Changing a minibinder for a Campylobacterales HTH lysR-type domain, residue by residue

The target is an HTH lysR-type domain-containing protein from Campylobacterales.

Target sequence: MNLKVKLWIENKNRNLIFGDGKNLILQYIDSTGSISETANKLSMSEDNILKHLRILEDNNSSEMVLKIQGLKKDSKASYVLTPEARMVLQTYQIYQYDINKFAQEKFKEIFKDFI

Starting minibinder sequence: SIEEKLKKLKKNYEEGNEKEYKKSLEEFKGSFEELLEEGKNPDVSFERKYEIAERLSKLLSQLPLEERRKFFSLIKSFAMEVFKKRKEEKKKEQ

The two are predicted to dock like this:
């Protein structure tokens, strides 16, 4: 048997605030500085990436990324995470780590006769 | 610098040198707490407090996952107060 855990966070109106998808978007933006590269790595459109970022910003009432202008000839912008976005990302990653660790321990305890 | 201490900590972590890792972690933690103490000083400007929050959050993101909860707990209330004030100042600019 192979335990999998899926986590997401909703607001009081049951709208998705944060989950694995938005976590990956922030991680790839942090590592690449590029919405284009993030879109490619996740097999998403850039418009979809921007839509997810807007949802995060609306729900946190703060900017999640800052655009840094590149050279005019290049026309590509670089993006950096705000400190607020970094704290949100770390909160989710710590929570995900703890829940996965607990879930694996409980899985072994409860299903010990079947594994 | 604290960034240099983090680099040393990460190298010891990757090499699996537990004794040197724990020593470098203690040295890093000391500098991390000193920077946080400066940020908590009420005489420090808001601009400096925000810079400190940014710097601490970047350092946190580079720590091994098993260490992050302790350091996150150290900075959480400070960072949230700084971010709340930043939101309030942005509202005044409108």
């Amino acid at each position: 048997m192979n335990l999998k855990v899926k986590l997401w966070i909703e607001n009081k109106n049951r709208n998705l605030i944060f989950g694995d998808g938005k976590n990956l978007i922030l991680q790839y933006i942090d590592s690449t500085g590029s919405i284009s590269e993030t879109a490619n790595k996740l097999s998403m459109s850039e418009d979809n990436i921007l839509k997810h970022l807007r949802i995060l910003e609306d729900n946190n009432s703060s900017e999640m990324v800052l655009k840094i202008q590149g050279l005019k000839k290049d026309s590509k912008a670089s993006y950096v995470l705000t400190p607020e976005a970094r704290m949100v990302l770390q909160t989710y990653q710590i929570y995900q780590y703890d829940i996965n660790k607990f879930a694996q321990e409980k899985f072994k305890e409860i299903f010990k006769d079947f594994i | 610098s604290i960034e240099e201490k983090l680099k040393k900590l990460k190298k010891n972590y990757e090499e699996g040198n537990e004794k040197e890792y724990k020593k470098s972690l203690e040295e890093f933690k000391g500098s991390f707490e000193e920077l946080l103490e400066e940020g908590k000083n009420p005489d420090v400007s808001f601009e400096r407090k925000y810079e400190i929050a940014e710097r601490l959050s970047k350092l946190l993101s580079q720590l091994p996952l098993e260490e992050r909860r302790k350091f996150f707990s150290l900075i959480k209330s400070f960072a949230m107060e700084v971010f709340k004030k930043r939101k309030e100042e942005k509202k005044k600019e409108q």

Every structure here is a computed model, and every effect was worked out by comparing how a prediction model scores the interfaces, so nothing below has been measured.

The first design changes three residues of the starting binder: Y50F on helix 3, with A79F and K87R on helix 4. The triple variant binds the target much worse, probably, so the starting binder remains the working design. There, Y50 lies against the target's P83 and hydrogen-bonds to its E84, A79 just reaches the target's M87, and K87 hydrogen-bonds to the backbone of the target's N60 while resting on S61. With the changes, the model no longer settles on a way of docking. Y50F removes the hydroxyl that can bond to E84, which may contribute, but the three substitutions can't be separated.

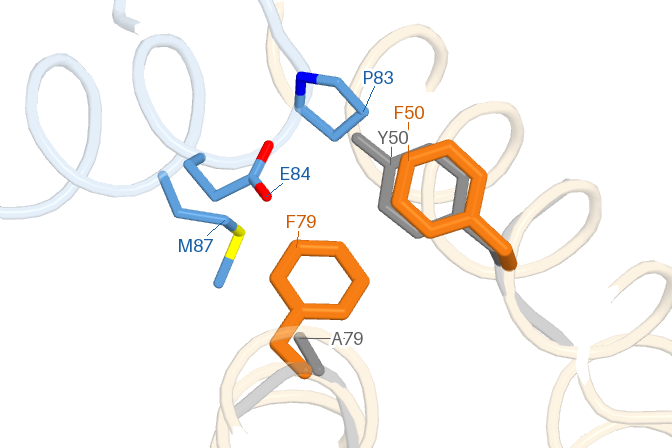
Y50F and A79F laid onto the earlier design's pose, near the target's P83, E84 and M87; the old side chains are gray, the new ones orange and the target's residues blue. Throughout, dashed lines are the polar contacts of just the one model drawn; the text counts only contacts that most of the models share.

The next design pairs E66R with F83L, both on helix 4. When they are introduced, the predicted complex is no different in strength, and neither is carried forward. E66 makes only marginal contact with the target's Y97, and so does R66. F83 covers the target's P83, E84 and M87; L83 keeps the first two but loses M87, as does the binder's I75 nearby. Leucine is still greasy, which probably lets it hold much of this surface despite being smaller and not aromatic.

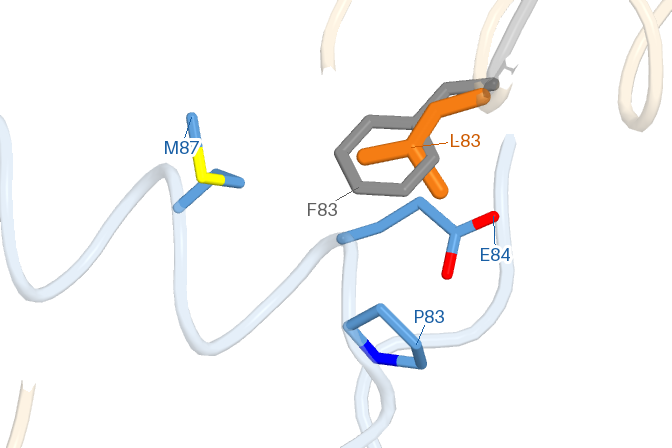
F83L beside the target's P83, E84 and M87.

Now E66K is combined with K76N, again on helix 4. Once this variant is considered, binding to the target is expected to decrease relative to the working design, which stays as it was. Both positions sit at the margin: E66 grazes the target's Y97, and K76 grazes its M87. The model finds no dependable placement for the variant, so there are no new contacts to compare. Such slight contacts don't explain the loss, and either substitution could be behind it.

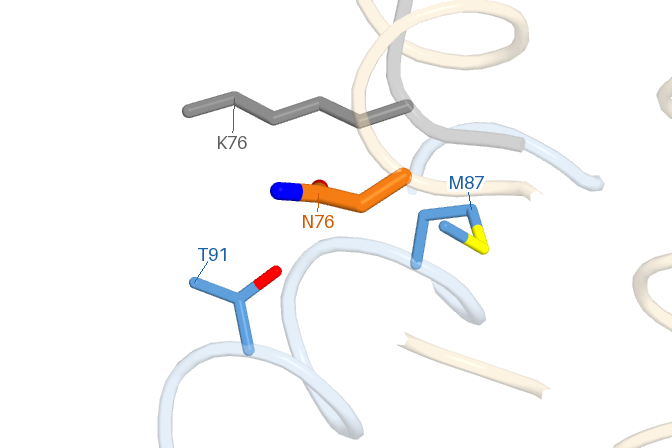
K76N near the target's M87 and T91.

M80K is a single substitution on helix 4. The binder with K80 is predicted to outbind the working design, so M80K is carried forward. Neither the methionine nor the lysine makes a lasting contact with the target. The swap trades a greasy side chain for a charged one away from the interface, and the contacts don't say why that should help.

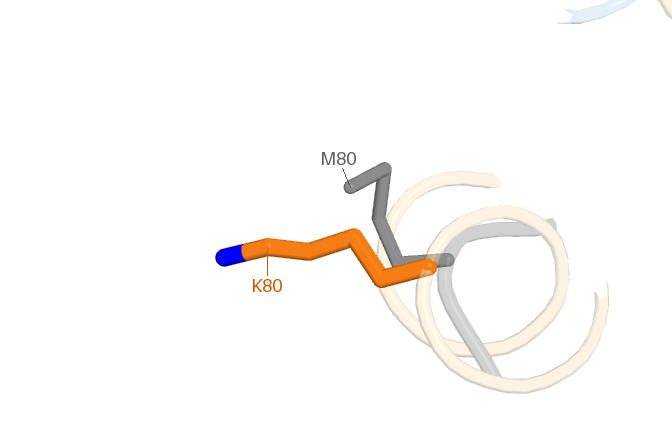
M80K, with no target residue close enough to be drawn.

Three substitutions follow: Y50R on helix 3, and F72L and A79I on helix 4. According to the structural model, together they sharply decrease binding to the target, and the working design keeps its tyrosine, phenylalanine and alanine. Y50 had touched the target's P83 and E84 and hydrogen-bonded to E84; R50 holds on to neither. L72 still rests on M87 and T91 but no longer reaches I94, while I79 gains contact with P83 and M87. Other binder residues shift too, and S57, I75 and F83 all lose M87. Losing the tyrosine's contacts probably costs more than I79 gains, though the design doesn't isolate it.

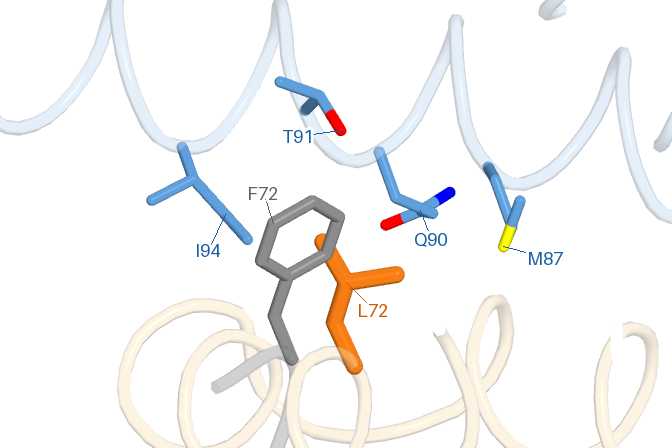
F72L among the target's M87, Q90, T91 and I94.

K58R, on helix 3, is tried alone. The variant's predicted affinity for the target is maintained, and K58 stays in the working design. Both lysine and arginine lie along the target's R86. The binder's own R86 loses its salt bridge with the target's E84, yet the prediction barely moves. Since lysine and arginine are both long and positively charged, the swap probably changes little at this spot.

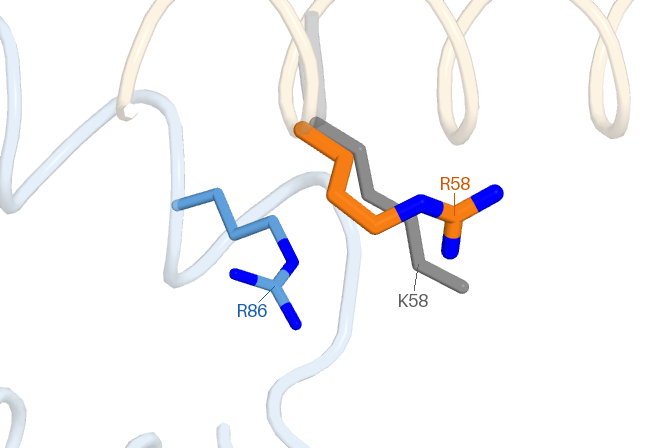
K58R beside the target's R86.

The next design makes three helix 4 substitutions: L65Y, I75A and F83Y. This variant binds the target much worse, probably, and none of the three is kept. In the working design, L65 rests on the target's Y97, I75 on its M87, and F83 on P83, E84 and M87. The model can't place the altered binder with any certainty. I75A cuts away most of a greasy side chain, and the two tyrosines add polar hydroxyls where the binder had purely greasy groups. Any of these might hurt, and the design can't say which does.

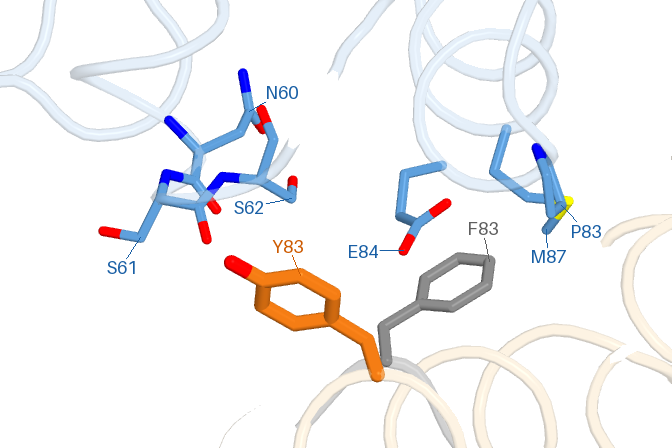
F83Y laid onto the earlier design's pose, near the target's N60, S61, S62, P83, E84 and M87.

L60Q and S61Y on helix 3 are joined by R69N on helix 4. When all three are introduced, the predicted complex with the target is far weaker, and the working design is unchanged. L60 had rested on the target's Q90, S61 had only brushed R86 and Q90, and R69 had lain against I94 while forming a salt bridge with D98. The variant has no reliable docked arrangement. Asparagine carries no charge, so R69N gives up the salt bridge, a likely but unproven part of the loss.

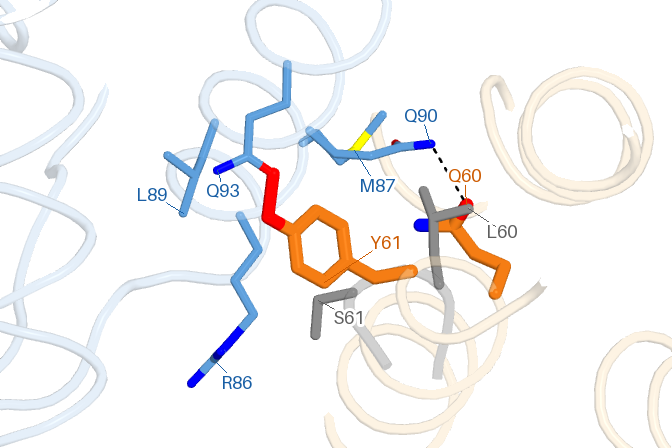
S61Y and L60Q near the target's R86, M87, L89, Q90 and Q93.

E14D lies on helix 1, away from the target. Once it is considered, binding is expected to stay level with the working design, which keeps E14. Neither side chain has a lasting contact with the target. The substitution shortens the side chain but keeps its negative charge, so a flat result is unsurprising.

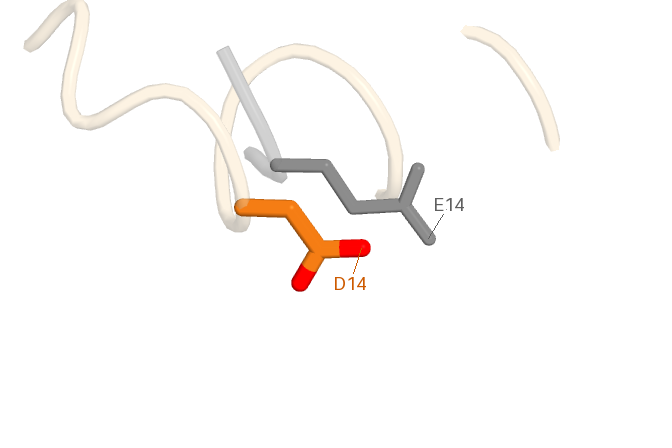
E14D, with no target residue close enough to be drawn.

E37A on helix 2 is paired with E54D on helix 3. The binder with both is predicted to outbind the working design, and both are carried forward. Position 37 doesn't touch the target before or after. At position 54, the shorter aspartate keeps the glutamate's contact with the target's P83, and the binder's S57 now rests on P83 as well. That extra contact may help, but the gain belongs to the pair, since neither substitution is tested alone.

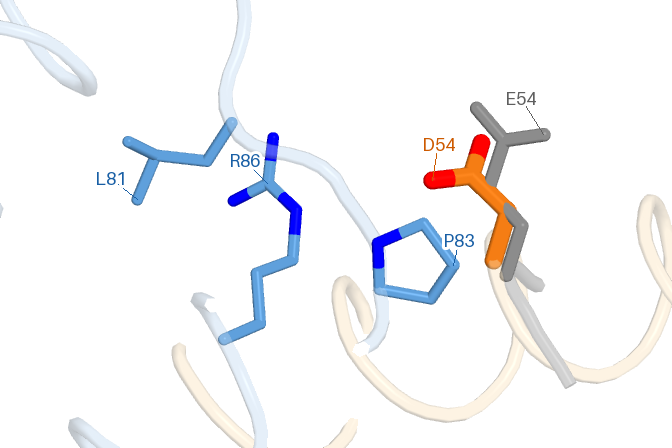
E54D near the target's L81, P83 and R86.

The next variant carries Y50F and D54Q on helix 3 and R69G on helix 4. According to the structural model, this trio greatly decreases binding to the target, and all three original residues stay. Y50 had covered the target's P83 and E84 with a hydrogen bond to E84, D54 had rested on P83, and R69 had touched I94 and paired with D98. The predicted docking becomes too uncertain to read. Glycine has no side chain with which to replace R69's contacts, a probable cost, but the blame can't be divided.

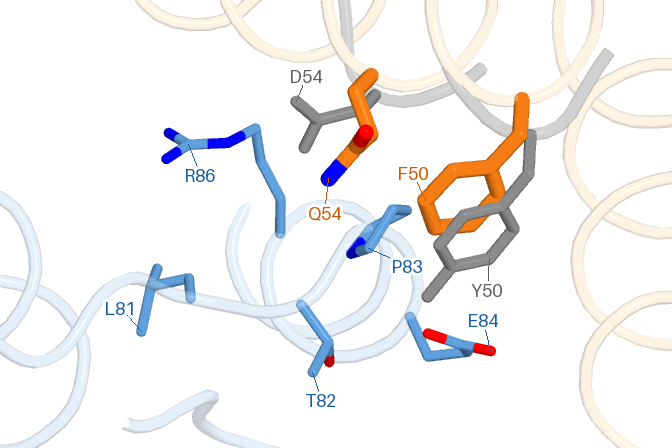
Y50F and D54Q near the target's L81, T82, P83, E84 and R86.

K58E returns to position 58 on helix 3, this time reversing its charge. The variant's predicted affinity for the target drops, and K58 stays. Lysine lies close to the target's R86, which has the same charge, so glutamate looks like the better partner on paper. E58 does stay against R86, and the binder's D54 gains a salt bridge with it, while S57 loses its contact with P83. The contacts don't settle why the result is worse; simple charge matching fails to predict it.

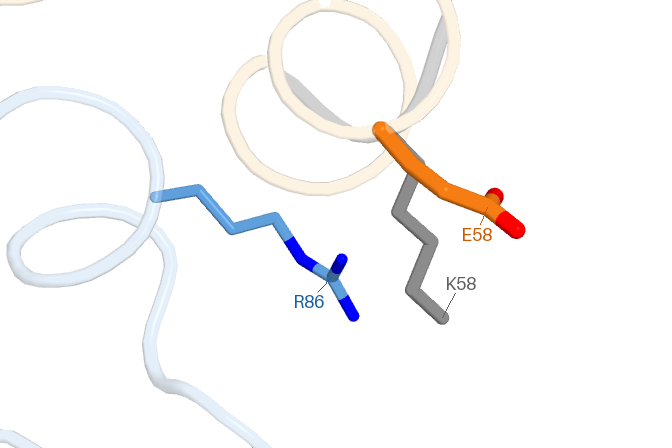
K58E beside the target's R86.

R86A and K90A both fall near the end of helix 4. The double variant binds the target much worse, probably, so the working design keeps both basic residues. The binder's R86 lies near the target's E63 and E84, though its contact is now slight, and K90 forms a salt bridge with E63. With two alanines, the model no longer finds a dependable pose. Removing two positive charges beside two acidic residues is a plausible reason, although the pair doesn't show which matters more.

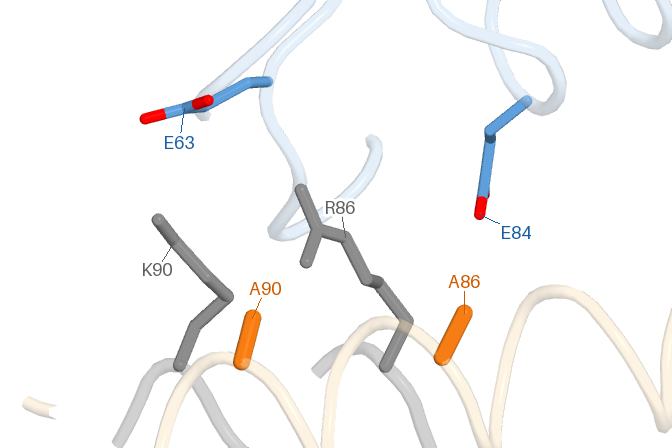
R86A and K90A near the target's E63 and E84.

Y50N on helix 3 comes with E66R on helix 4. When the two are introduced, the predicted complex is far weaker, and neither is kept. Y50 still touches the target's P83 and E84 and hydrogen-bonds to E84, whereas E66 only skims Y97. The variant's docking can't be pinned down. Asparagine is polar but much smaller than tyrosine and has no aromatic ring, so it probably can't cover P83 as well, though the pairing leaves some doubt.

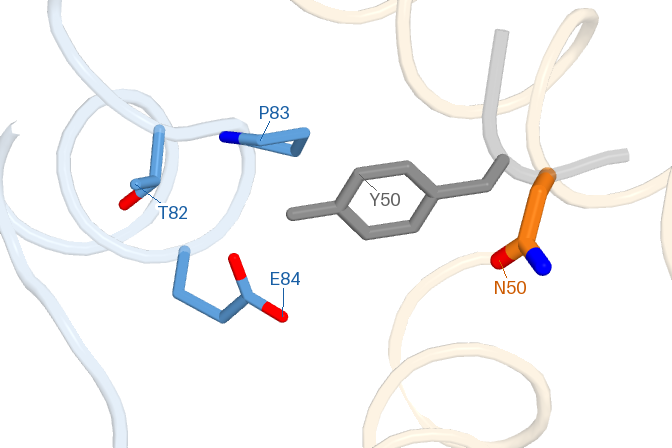
Y50N near the target's T82, P83 and E84.

A53L and S57T on helix 3 are combined with R68K on helix 4. Once this variant is considered, binding to the target is expected to increase relative to the working design, and all three substitutions are carried forward. L53, like the alanine before it, makes only a slight contact with P83. T57 keeps P83 and R86, gives up M87 and gains a hydrogen bond to R86. K68 keeps its hydrogen bond to Q90 and its contact with I94 but loses the bond to Q93. The binder's D54 now forms a salt bridge with the target's R86, along with a hydrogen bond from its backbone, and S61 rests on Q90. The stronger hold on R86 may be what helps, but the three arrive together.

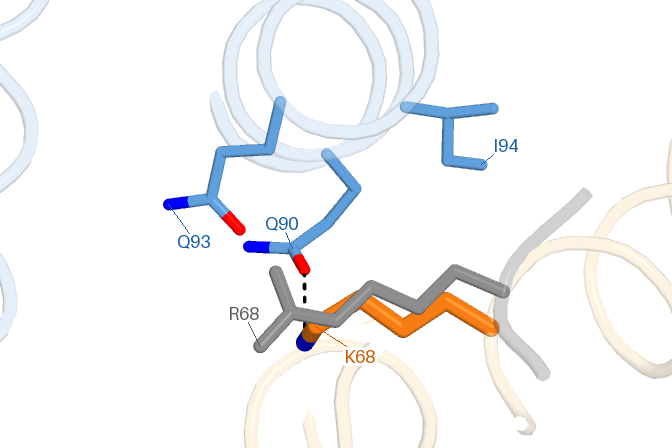
R68K near the target's Q90, Q93 and I94.

L53K on helix 3 is tried with I75L and K87L on helix 4. The binder with these three is predicted to underperform the working design by a wide margin, so L53, I75 and K87 remain. L53 had touched P83 only slightly, I75 had rested on M87, and K87 had hydrogen-bonded to the backbone of N60 while lying against S61. The new complex has no trustworthy pose. Leucine can't form K87's hydrogen bond, one likely cost among three possible ones.

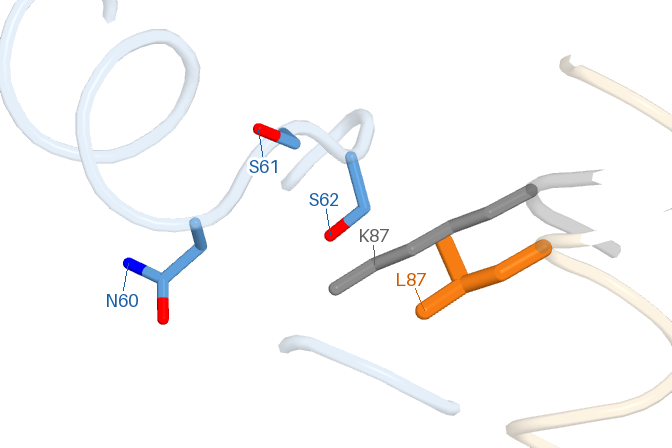
K87L near the target's N60, S61 and S62.

F83Y, on helix 4, is now tested alone. According to the structural model, it sharply decreases binding to the target, and F83 stays. Y83 still rests on E84 and M87 but loses P83. Around it, L53 gains P83, T57 gains M87 and the binder's R86 forms a salt bridge with E63, while S61 loses Q90 and K87 loses its hydrogen bond to the backbone of N60. The added hydroxyl is probably a poor fit for a spot that favors a purely greasy side chain.

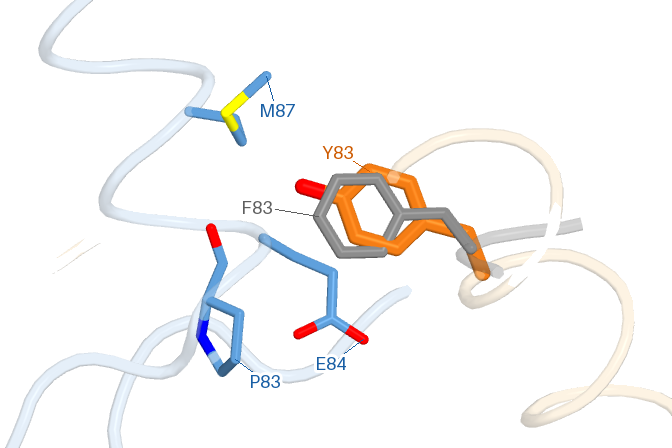
F83Y near the target's P83, E84 and M87.

The best design overall is therefore the starting binder with E37A + A53L + E54D + S57T + R68K + M80K, and it is predicted to bind far better than the start.

Final binder sequence: SIEEKLKKLKKNYEEGNEKEYKKSLEEFKGSFEELLAEGKNPDVSFERKYEILDRLTKLLSQLPLEEKRKFFSLIKSFAKEVFKKRKEEKKKEQ

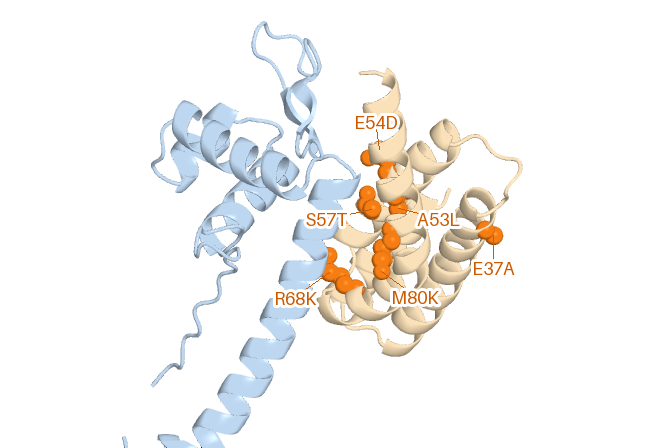
The whole final complex, with the target in pale blue, the binder in pale orange and the side chains that differ from the start as orange spheres.

Taken together, the predictions favor a binder that lays two helices, 3 and 4, across the target, with greasy contacts in the middle and charged ones around them. At position 83 they favor a purely greasy side chain over the target's P83, E84 and M87: phenylalanine is best supported, leucine held level alongside E66R, and tyrosine alone did badly. F72 and I75 also cover M87, while L60 and L65 rest on Q90 and Y97. Changes at these four came only in losing groups, so keeping them is the cautious choice.

Position 50 seems to want tyrosine, which offers both a ring for P83 and a hydroxyl for E84. Phenylalanine, arginine and asparagine all appeared in much weaker designs, though always with other changes. Near the target's R86, aspartate at 54 and threonine at 57 are favored as parts of winning groups. Position 58 accepts lysine or arginine but not glutamate, a warning against choosing residues by charge alone.

On helix 4, the target's acidic residues appear to call for basic partners: R69 for D98, and R86 and K90 for E63 and E84. K87 reaches the backbone of N60, and lysine works at 68. Neutral replacements at 69, 86, 87 and 90 appeared only in much weaker designs, as did arginine at 87, but never alone. Away from the interface, M80K is favored without a visible reason, so residues that never touch the target are still worth testing.